# A helical minibinder for a 2'-5' RNA ligase family protein

The surface covered by the binder is made mostly of loops, with a few strand residues among them. It mixes aromatic and aliphatic side chains with charged groups and accessible backbone. The target is a 2'-5' RNA ligase family protein from the TACK group, possibly a single domain of it, and the binder is a three-helix protein of 75 residues. All structures and binding outcomes described here come from computation, and none has been measured experimentally.

Target sequence: MYAVWLVPSTKDRKVLQKIISDLADKYKSPVFIPHITTYGLVDVSLGTLEDFICNSIQEIKSFDVYTNNLGYSDNIWKTLFINIQMNSDLKKIFQNLQKQLDSIFHYDYVPHVSLIYKKMKDQEKKSLSKNLQIPKKFHIDKIAIQEFSEDITNWNLVKEINF

Starting binder sequence: GEAERRARRQRLLDRLLRLVRVAEDRRRRDTGELGDSLAAEDLERIAEAFQQFQEESGIPGELTVQDQIDLIRDF

The two are predicted to dock like this:
């Protein structure tokens, strides 16, 4: 199965990657690429998904996103994450993907950047959510297809497209 | 070889996640967005697929059946 990810520009990716790597070192969790999931897991061929993505971004240029507060939960896939303010570019990309994918694979879009995947005590997650310094904005200039694997260290971007 | 084992594990994972997707779509149709419980028959199918996936992976992962449901809902 594949997910569709928005990926920050090289400069902003380095900032976010350092946060993710530092948390991974401290809590002994896997390292992964900073991303916003713009469409969740779908079971379609790679070629079909590439075509859908190209159709979805034709008139869209690279854009900035703004961060809100940190969130946390007991859901391991939302252990600790940056809430992202919805904007017209995020919404348009999702809606264009949704038109092609919703009848096959429904996705409820809440844009966020995960920082760690680890089963952790609530008090630790709460402390991180109050104290961790995060960027106020960052630039998105890539959309990618990620092949999902249970082993997060094997997460691979099988396709990247620049805006 | 290693590539063949990885491909087989990926196929089992994809089958598991497809079963979770079908169950989740049924839950949404039957209970709406307010209900969170999967049907018992769906949970049984998911549990069987999850066991097969864990056996092929060798060492059981730390992820549970609920973590797979959460993945489909919230990734």
């Amino acid at each position: 199965m594949y997910a569709v990810w928005l990926v920050p520009s090289t400069k902003d990716r380095k900032v976010l990657q350092k946060i993710i790597s530092d948390l991974a070192d401290k809590y002994k969790s896997p390292v992964f690429i900073p991303h916003i999931t713009t469409y969740g897991l779908v079971d379609v061929s790679l070629g079909t998904l590439e075509d859908f993505i190209c159709n979805s971004i034709q008139e869209i240029k690279s854009f900035d996103v703004y961060t809100n507060n940190l969130g946390y939960s007991d859901n391991i896939w939302k252990t600790l994450f940056i809430n992202i303010q919805m904007n017209s570019d995020l919404k348009k990309i999702f809606q264009n993907l949704q038109k092609q994918l919703d009848s096959i694979f429904h996705y409820d879009y809440v844009p966020h950047v995960s920082l760690i995947y680890k089963k952790m005590k609530d008090q630790e997650k709460k402390s991180l959510s109050k104290n961790l310094q995060i960027p106020k904005k960052f630039h998105i200039d890539k959309i990618a297809i990620q092949e999902f694997s249970e082993d997060i260290t094997n997460w691979n971007l099988v396709k990247e497209i620049n805006f | 070889g290693e590539a063949e084992r990885r491909a087989r594990r990926q196929r089992l994972l994809d089958r598991l996640l497809r079963l979770v997707r079908v169950a989740e779509d049924r839950r949404r149709r039957d209970t709406g967005e307010l209900g969170d419980s999967l049907a018992a028959e769906d949970l049984e199918r998911i549990a069987e697929a999850f066991q097969q996936f864990q056996e092929e992976s060798g060492i059981p992962g730390e992820l549970t059946v609920q973590d797979q449901i959460d993945l489909i809902r919230d990734f």

In the starting model, the binder's first helix runs past the target's Phe148, Met1, Asp43, Phe105 and His106. Its third helix lies against the target's Leu41, Asn75, Ile76 and Trp77, and its final residue, Phe75, sits among several nonpolar target side chains. Each trial is compared with the reference, meaning the best design up to that point, which is initially the starting binder. Substitutions are always in the binder.

Trial 1. Arg18Asn with Arg21Trp is predicted to diminish binding sharply, and the reference stands. Both positions are in the first helix. Arg18 forms a salt bridge with the target's Asp43, while Arg21 rests on the target's Phe105 and hydrogen-bonds to the backbone of Leu41 and His106. The variant has no reliable placement on the target. Asparagine lacks the charge for the salt bridge, and a rigid indole may be poorly suited to reaching backbone groups, but the two effects cannot be separated.

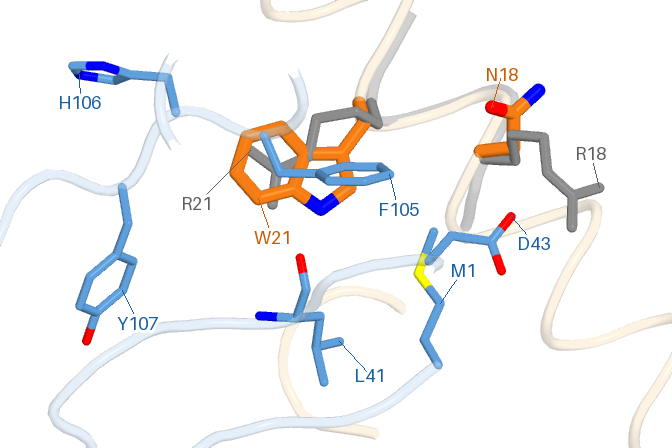
Arg18Asn and Arg21Trp laid onto the reference pose near the target's Leu41, Asp43, Phe105 and His106, with old side chains in gray, new ones in orange and target residues in blue. The close-ups each come from a single predicted structure, whose polar contacts are dashed; the text follows the consensus of the predictions, so the two can differ.

Trial 2. Leu71Phe with Phe75His ranks far lower, and both are discarded. Leu71, in the third helix, touches the target's Leu41, Trp77 and Phe148. Phe75 shares those partners and also reaches Ala3, Trp5 and Trp155, which together form a hydrophobic pocket. No dependable binding mode emerges for the variant. Histidine would bring polar atoms into this pocket, and a ring at 71 could crowd its edge.

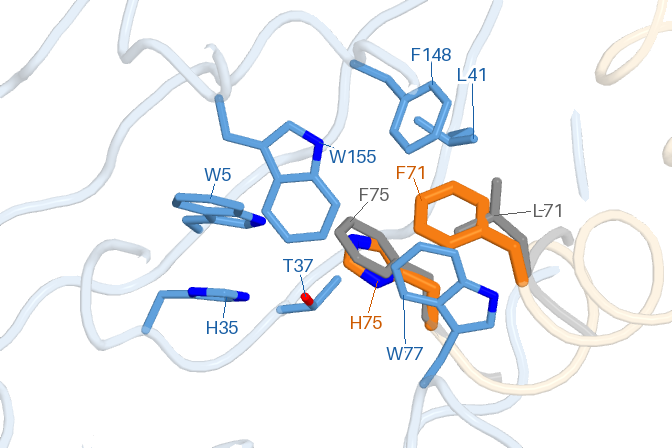
Leu71Phe and Phe75His with the target's Trp5, Leu41, Trp77, Phe148 and Trp155.

Trial 3. With Leu63Phe, predicted affinity increases, and the variant becomes the reference. Position 63 lies in the loop before the third helix, where leucine and phenylalanine both contact the target's Ile76 and Trp77. The gain belongs to this one substitution, although the partners are unchanged. The broader aromatic face probably covers the same nonpolar patch more fully.

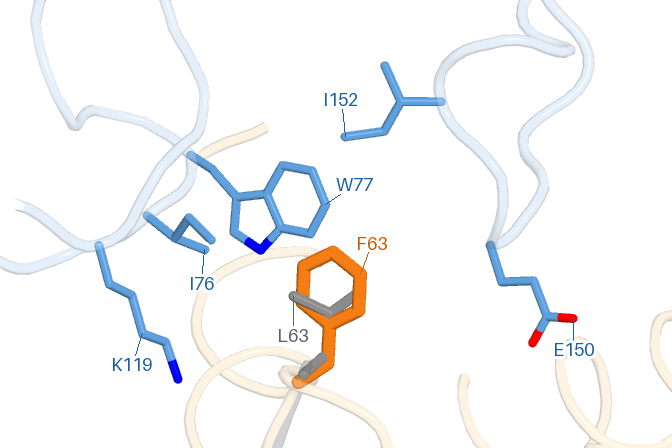
Leu63Phe with the target's Ile76, Trp77, Lys119, Glu150 and Ile152.

Trial 4. Leu17Phe, Arg21Val and Ile72Leu together come out far behind in the prediction and are dropped. In the reference, first-helix Leu17 lies against the target's Met1 and Phe148, Arg21 against Phe105, and third-helix Ile72 against Leu41. The variant's position is too uncertain for new contacts to be read. Added bulk at 17, lost reach at 21 or altered branching at 72 could each disturb the fit.

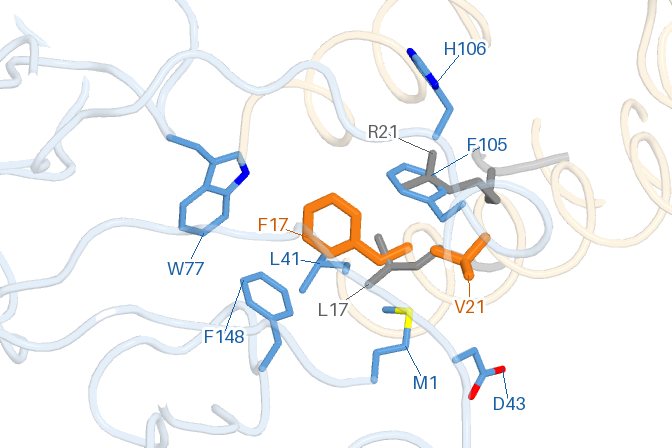
Leu17Phe and Arg21Val with the target's Met1, Leu41, Phe105 and Phe148.

Trial 5. Arg21Gln with Phe53Arg is predicted to boost binding, and both pass into the reference. Arg21 in the outgoing reference only leans on the target's Phe105. Glutamine keeps that contact, adds Met1 and hydrogen-bonds to the backbone of Leu41. In the second helix, Phe53 lies against the target's Glu150, and arginine turns this into a salt bridge. The binder's Arg18 also gains contact with Met1. Each substitution gives a polar target group a complementary partner, so either or both may contribute.

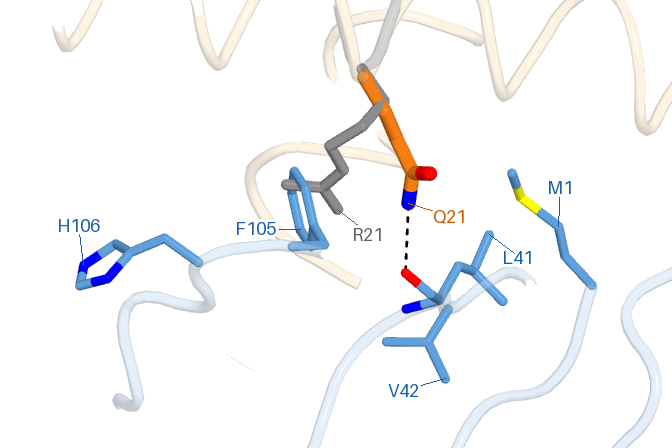
Arg21Gln with the target's Met1, Leu41, Val42, Phe105 and His106.

Trial 6. Under Asp14Lys and Asp74Thr the modelled interface deteriorates markedly, and neither is kept. First-helix Asp14 hydrogen-bonds to the backbone of the target's Met1, whereas lysine lies against Met1 and forms a salt bridge with Asp43. In the third helix, threonine preserves the hydrogen bond from Asp74 to the target's Asn75 but loses contact with Lys78. The binder shifts, gaining contacts toward Met1, Phe105 and His106 while its Gln10 and Leu17 let go of Phe148. The new salt bridge apparently does not repay what is given up.

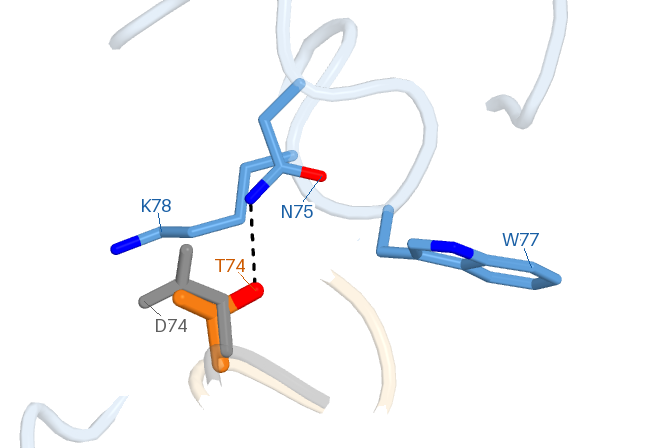
Asp74Thr with the target's Asn75, Trp77 and Lys78.

Trial 7. Asp14Leu, Arg28Glu and Leu71Val produce a steep fall in predicted affinity, leaving the reference unchanged. The variant cannot be positioned with confidence. Leucine has no side-chain group to replace the hydrogen bond from Asp14 to the target's Met1. Arg28, farther along the first helix, touches the target's His106 and pairs with Asp108, which glutamate would be expected to repel. Valine brings a branch close to the helix backbone beside the target's Leu41, Trp77 and Phe148. Any of these may matter.

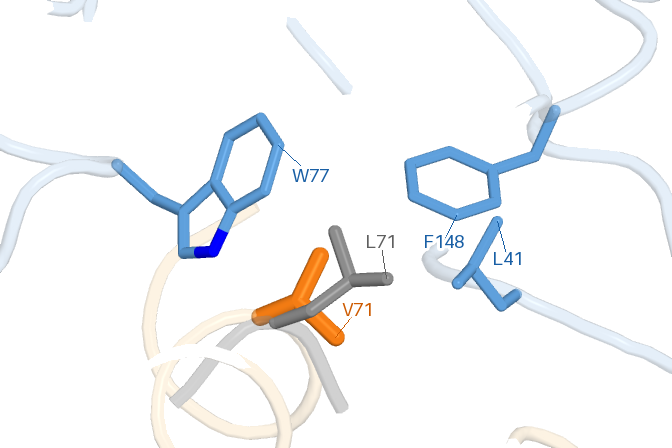
Leu71Val with the target's Leu41, Trp77 and Phe148.

Trial 8. The combination of Arg28Gly, Arg53Ala and Leu71Met ranks much lower and is set aside. It removes the arginines that pair with the target's Asp108 and Glu150, and glycine may also loosen the first helix. Methionine offers a longer, more flexible chain where leucine meets the target's Leu41, Trp77 and Phe148. With no trustworthy model of the complex, the loss cannot be assigned to one site.

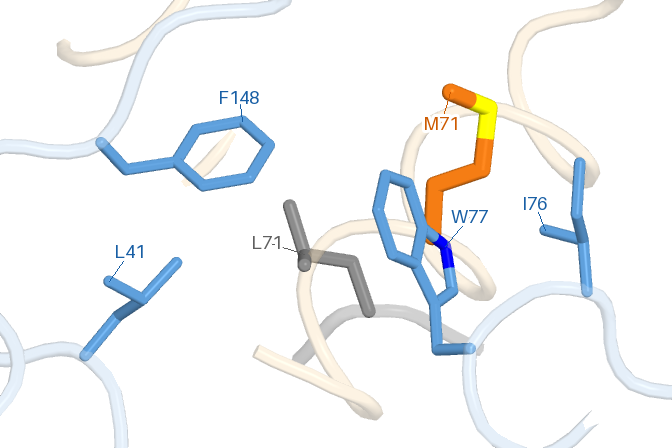
Leu71Met laid onto the reference pose, with the target's Leu41, Ile76, Trp77 and Phe148.

Trial 9. Gln52Thr, Gly61Ser and Ile72Val come out ahead in the prediction, and all three are carried forward. Position 52, in the second helix, has no lasting target contact with either residue. Loop residue Gly61 has none either, but serine hydrogen-bonds to the target's Glu150. Ile72 touches the target's Leu41 and Phe105, and the smaller valine retains only Phe105. The hydroxyl donated to the carboxylate is a plausible source of the gain, though it is not tested alone.

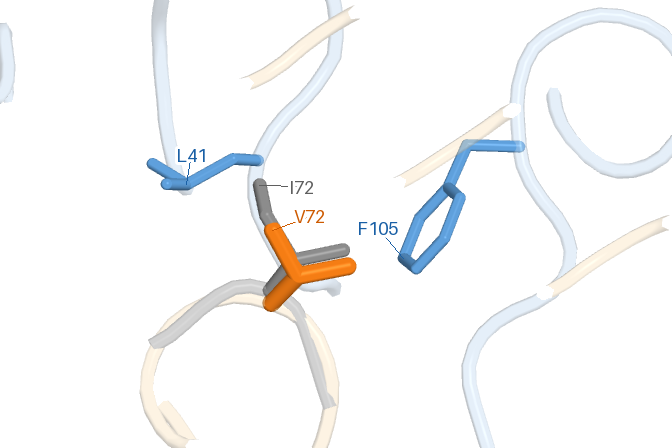
Ile72Val with the target's Leu41 and Phe105.

Trial 10. Gln21Leu with Phe75Val is predicted to diminish binding greatly, so the reference is retained. Leucine still contacts the target's Met1 and Phe105 but cannot make glutamine's hydrogen bond to Leu41. Phe75 occupies the hydrophobic pocket and uses its backbone to hydrogen-bond with the target's Thr37 and Tyr107. Valine merely grazes Thr37, Gly40, Leu41 and Tyr107. The binder's Gln10 and Asp14 also lose their hydrogen bonds to the target backbone. The vacated pocket is a likely cause, and the missing amide at 21 may add to it.

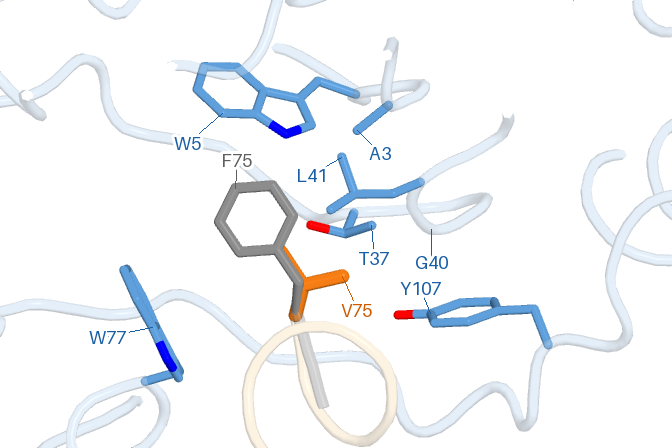
Phe75Val with the target's Ala3, Trp5, Thr37, Gly40, Leu41, Trp77 and Tyr107.

Trial 11. With Leu19Ala, Gln68Tyr and Leu71Ala the modelled interface improves, giving a new reference. First-helix position 19 makes no persistent target contact before or after. In the third helix, tyrosine keeps the hydrogen bond that Gln68 makes to the target's Glu150 and also lies against that residue. Alanine at 71 gives up Leu41 but still touches Trp77 and Phe148. The binder's Gln10 and Leu13 gain contacts with the target's Glu147 and Ser149, respectively. One close approach of like charges disappears (binder Glu33, target Asp108) and another appears (binder Asp14, target Glu147). The added ring and the smaller residue at 71 may let the binder seat more closely.

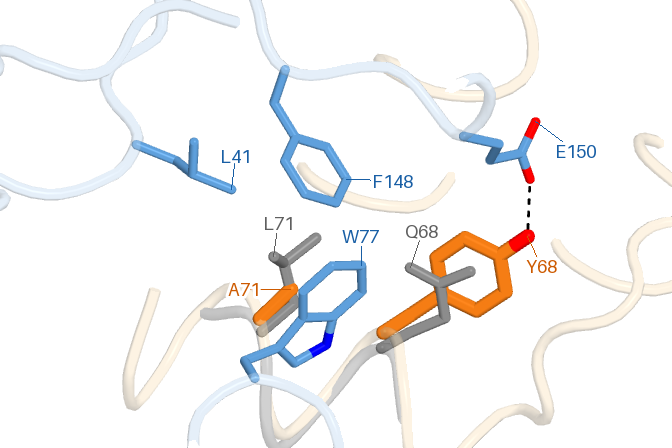
Gln68Tyr and Leu71Ala with the target's Leu41, Trp77, Phe148 and Glu150.

Trial 12. Ala71Asn alone ranks far lower, and alanine stays. Asparagine touches the same target residues, Trp77 and Phe148, but its amide finds no hydrogen-bond partner on the target. Contacts elsewhere rearrange: the binder's Arg9 gains a salt bridge with Glu150, for example, while Arg18 leaves Met1. The likely cost is stripping water from a polar group between aromatic rings, perhaps compounded by asparagine's low helix propensity.

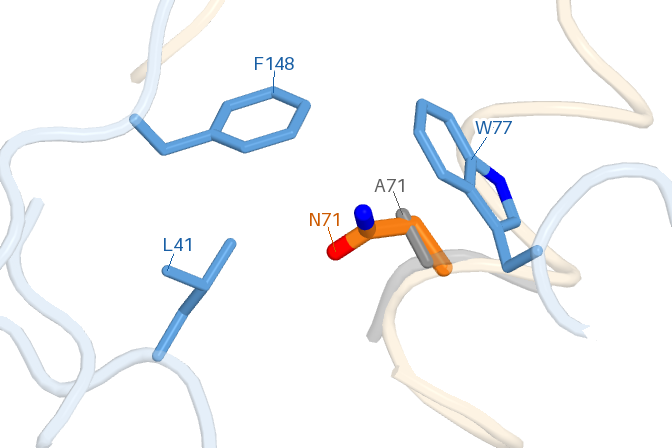
Ala71Asn with the target's Leu41, Trp77 and Phe148.

Trial 13. Predicted affinity decreases substantially with Leu17Tyr, Arg18His and Gln21Arg, and none is adopted. In the reference these first-helix residues all touch the target's Met1, with Leu17 also on Leu41 and Phe148, Arg18 paired with Asp43, and Gln21 bonded to the Leu41 backbone. None of the replacements holds a consistent target contact, and the binder's Asp14 and Glu24 lose Met1 and Phe105, respectively. Since arginine at 21 is accommodated in the starting design, the bulk at 17 or the lost salt bridge at 18 seems the likelier cause.

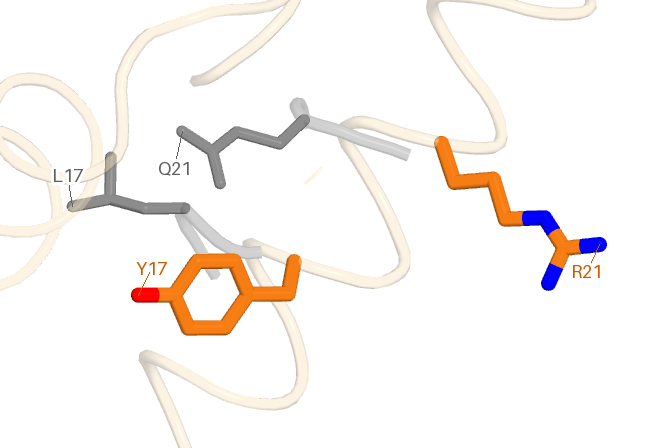
Leu17Tyr and Gln21Arg, with the reference binder laid onto the variant's pose.

Trial 14. Leu13Met, Glu24Pro and Phe75Tyr fall well behind in the prediction and are not retained. In the first helix, Leu13 covers the target's Phe148, Ser149 and Glu150, and Glu24 rests on Phe105. The variant yields no credible arrangement on the target. Proline is likely to disrupt the helix, and tyrosine would push a hydroxyl into the nonpolar pocket, so little can be concluded about methionine at 13.

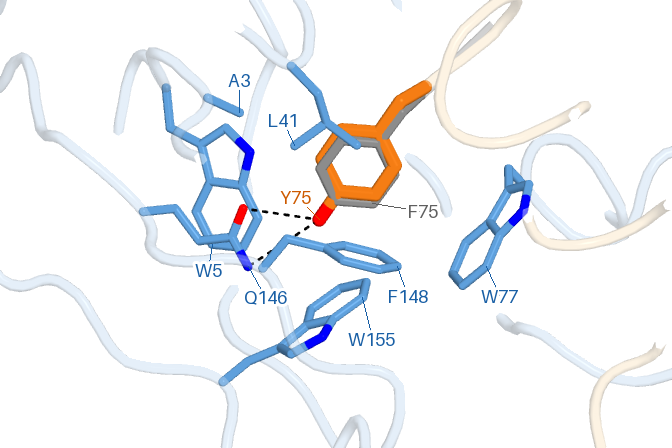
Phe75Tyr with the target's Ala3, Trp5, Leu41, Trp77, Phe148 and Trp155.

Trial 15. Ala71Met is predicted to diminish binding, and the reference again keeps alanine. Methionine adds the target's Leu41 to the existing contacts with Trp77 and Phe148, while the binder's Glu24 loses Phe105. An extra nonpolar contact therefore brings no net benefit, possibly because the longer chain holds the binder slightly away. The penalty is smaller than for asparagine, consistent with a site that tolerates nonpolar bulk better than polarity.

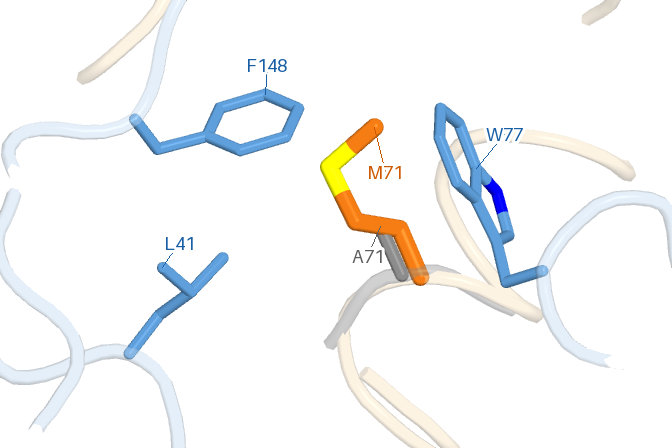
Ala71Met with the target's Leu41, Trp77 and Phe148.

Trial 16. Gln21Tyr with Glu24Pro ranks much lower, and the pair is rejected. Both original residues touch the target's Phe105, and Gln21 also contacts Met1 and the Leu41 backbone. The variant has no well-defined bound position. Tyrosine may be too large to reproduce glutamine's hydrogen bond, but proline, which lacks the backbone NH needed within a helix, could account for the result by itself.

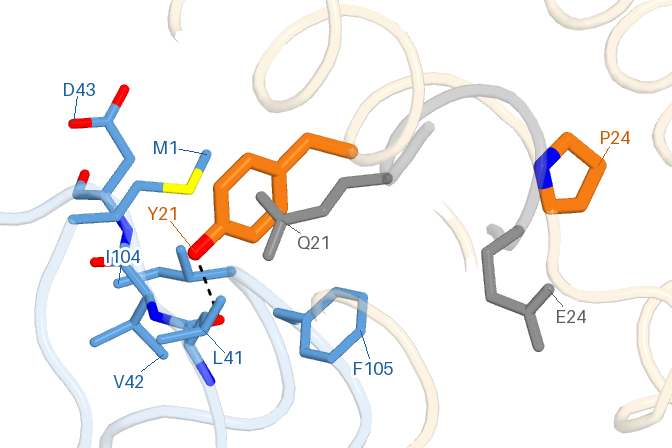
Gln21Tyr and Glu24Pro with the target's Met1, Leu41, Asp43 and Phe105.

The best design overall is the reference established in trial 11. It ranks far higher than the starting binder and has a confidently predicted interface. It carries Leu19Ala, Arg21Gln, Gln52Thr, Phe53Arg, Gly61Ser, Leu63Phe, Gln68Tyr, Leu71Ala and Ile72Val.

Final binder sequence: GEAERRARRQRLLDRLLRAVQVAEDRRRRDTGELGDSLAAEDLERIAEAFQTRQEESGIPSEFTVQDYIDAVRDF

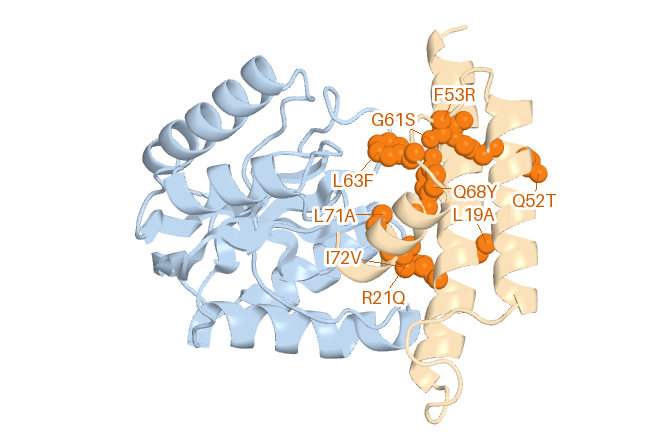
The final complex, with the target in pale blue, the binder in pale orange and side chains that differ from the start as orange spheres.

Against this target, the predictions favor a nonpolar core of well-matched side chains. The binder's Phe75 fills the pocket lined by the target's Ala3, Trp5, Leu41, Trp77, Phe148 and Trp155, and every variant replacing it ranks far lower, though always with other substitutions present. Single substitutions support phenylalanine over leucine at binder position 63, on the target's Ile76 and Trp77, and small, nonpolar alanine over methionine or asparagine at 71.

Around this core, the favored designs pair polar groups with specific partners. The binder's Gln10, Asp14 and Gln21 hydrogen-bond to the target backbone at Phe148, Met1 and Leu41, respectively, with Leu13 and Leu17 packed between them. The binder's Arg18 and Asp67 form salt bridges with the target's Asp43 and Lys119, while Arg53, Ser61 and Tyr68 supply positive charge and hydroxyl donors to the target's Glu150. The predictions argue against a polar amide at 71 and, on evidence from combined substitutions only, against a smaller or more polar residue at 75, aromatic bulk at 17 or 21, proline in the first helix, and removal of the charged residues at 14, 18 and 28.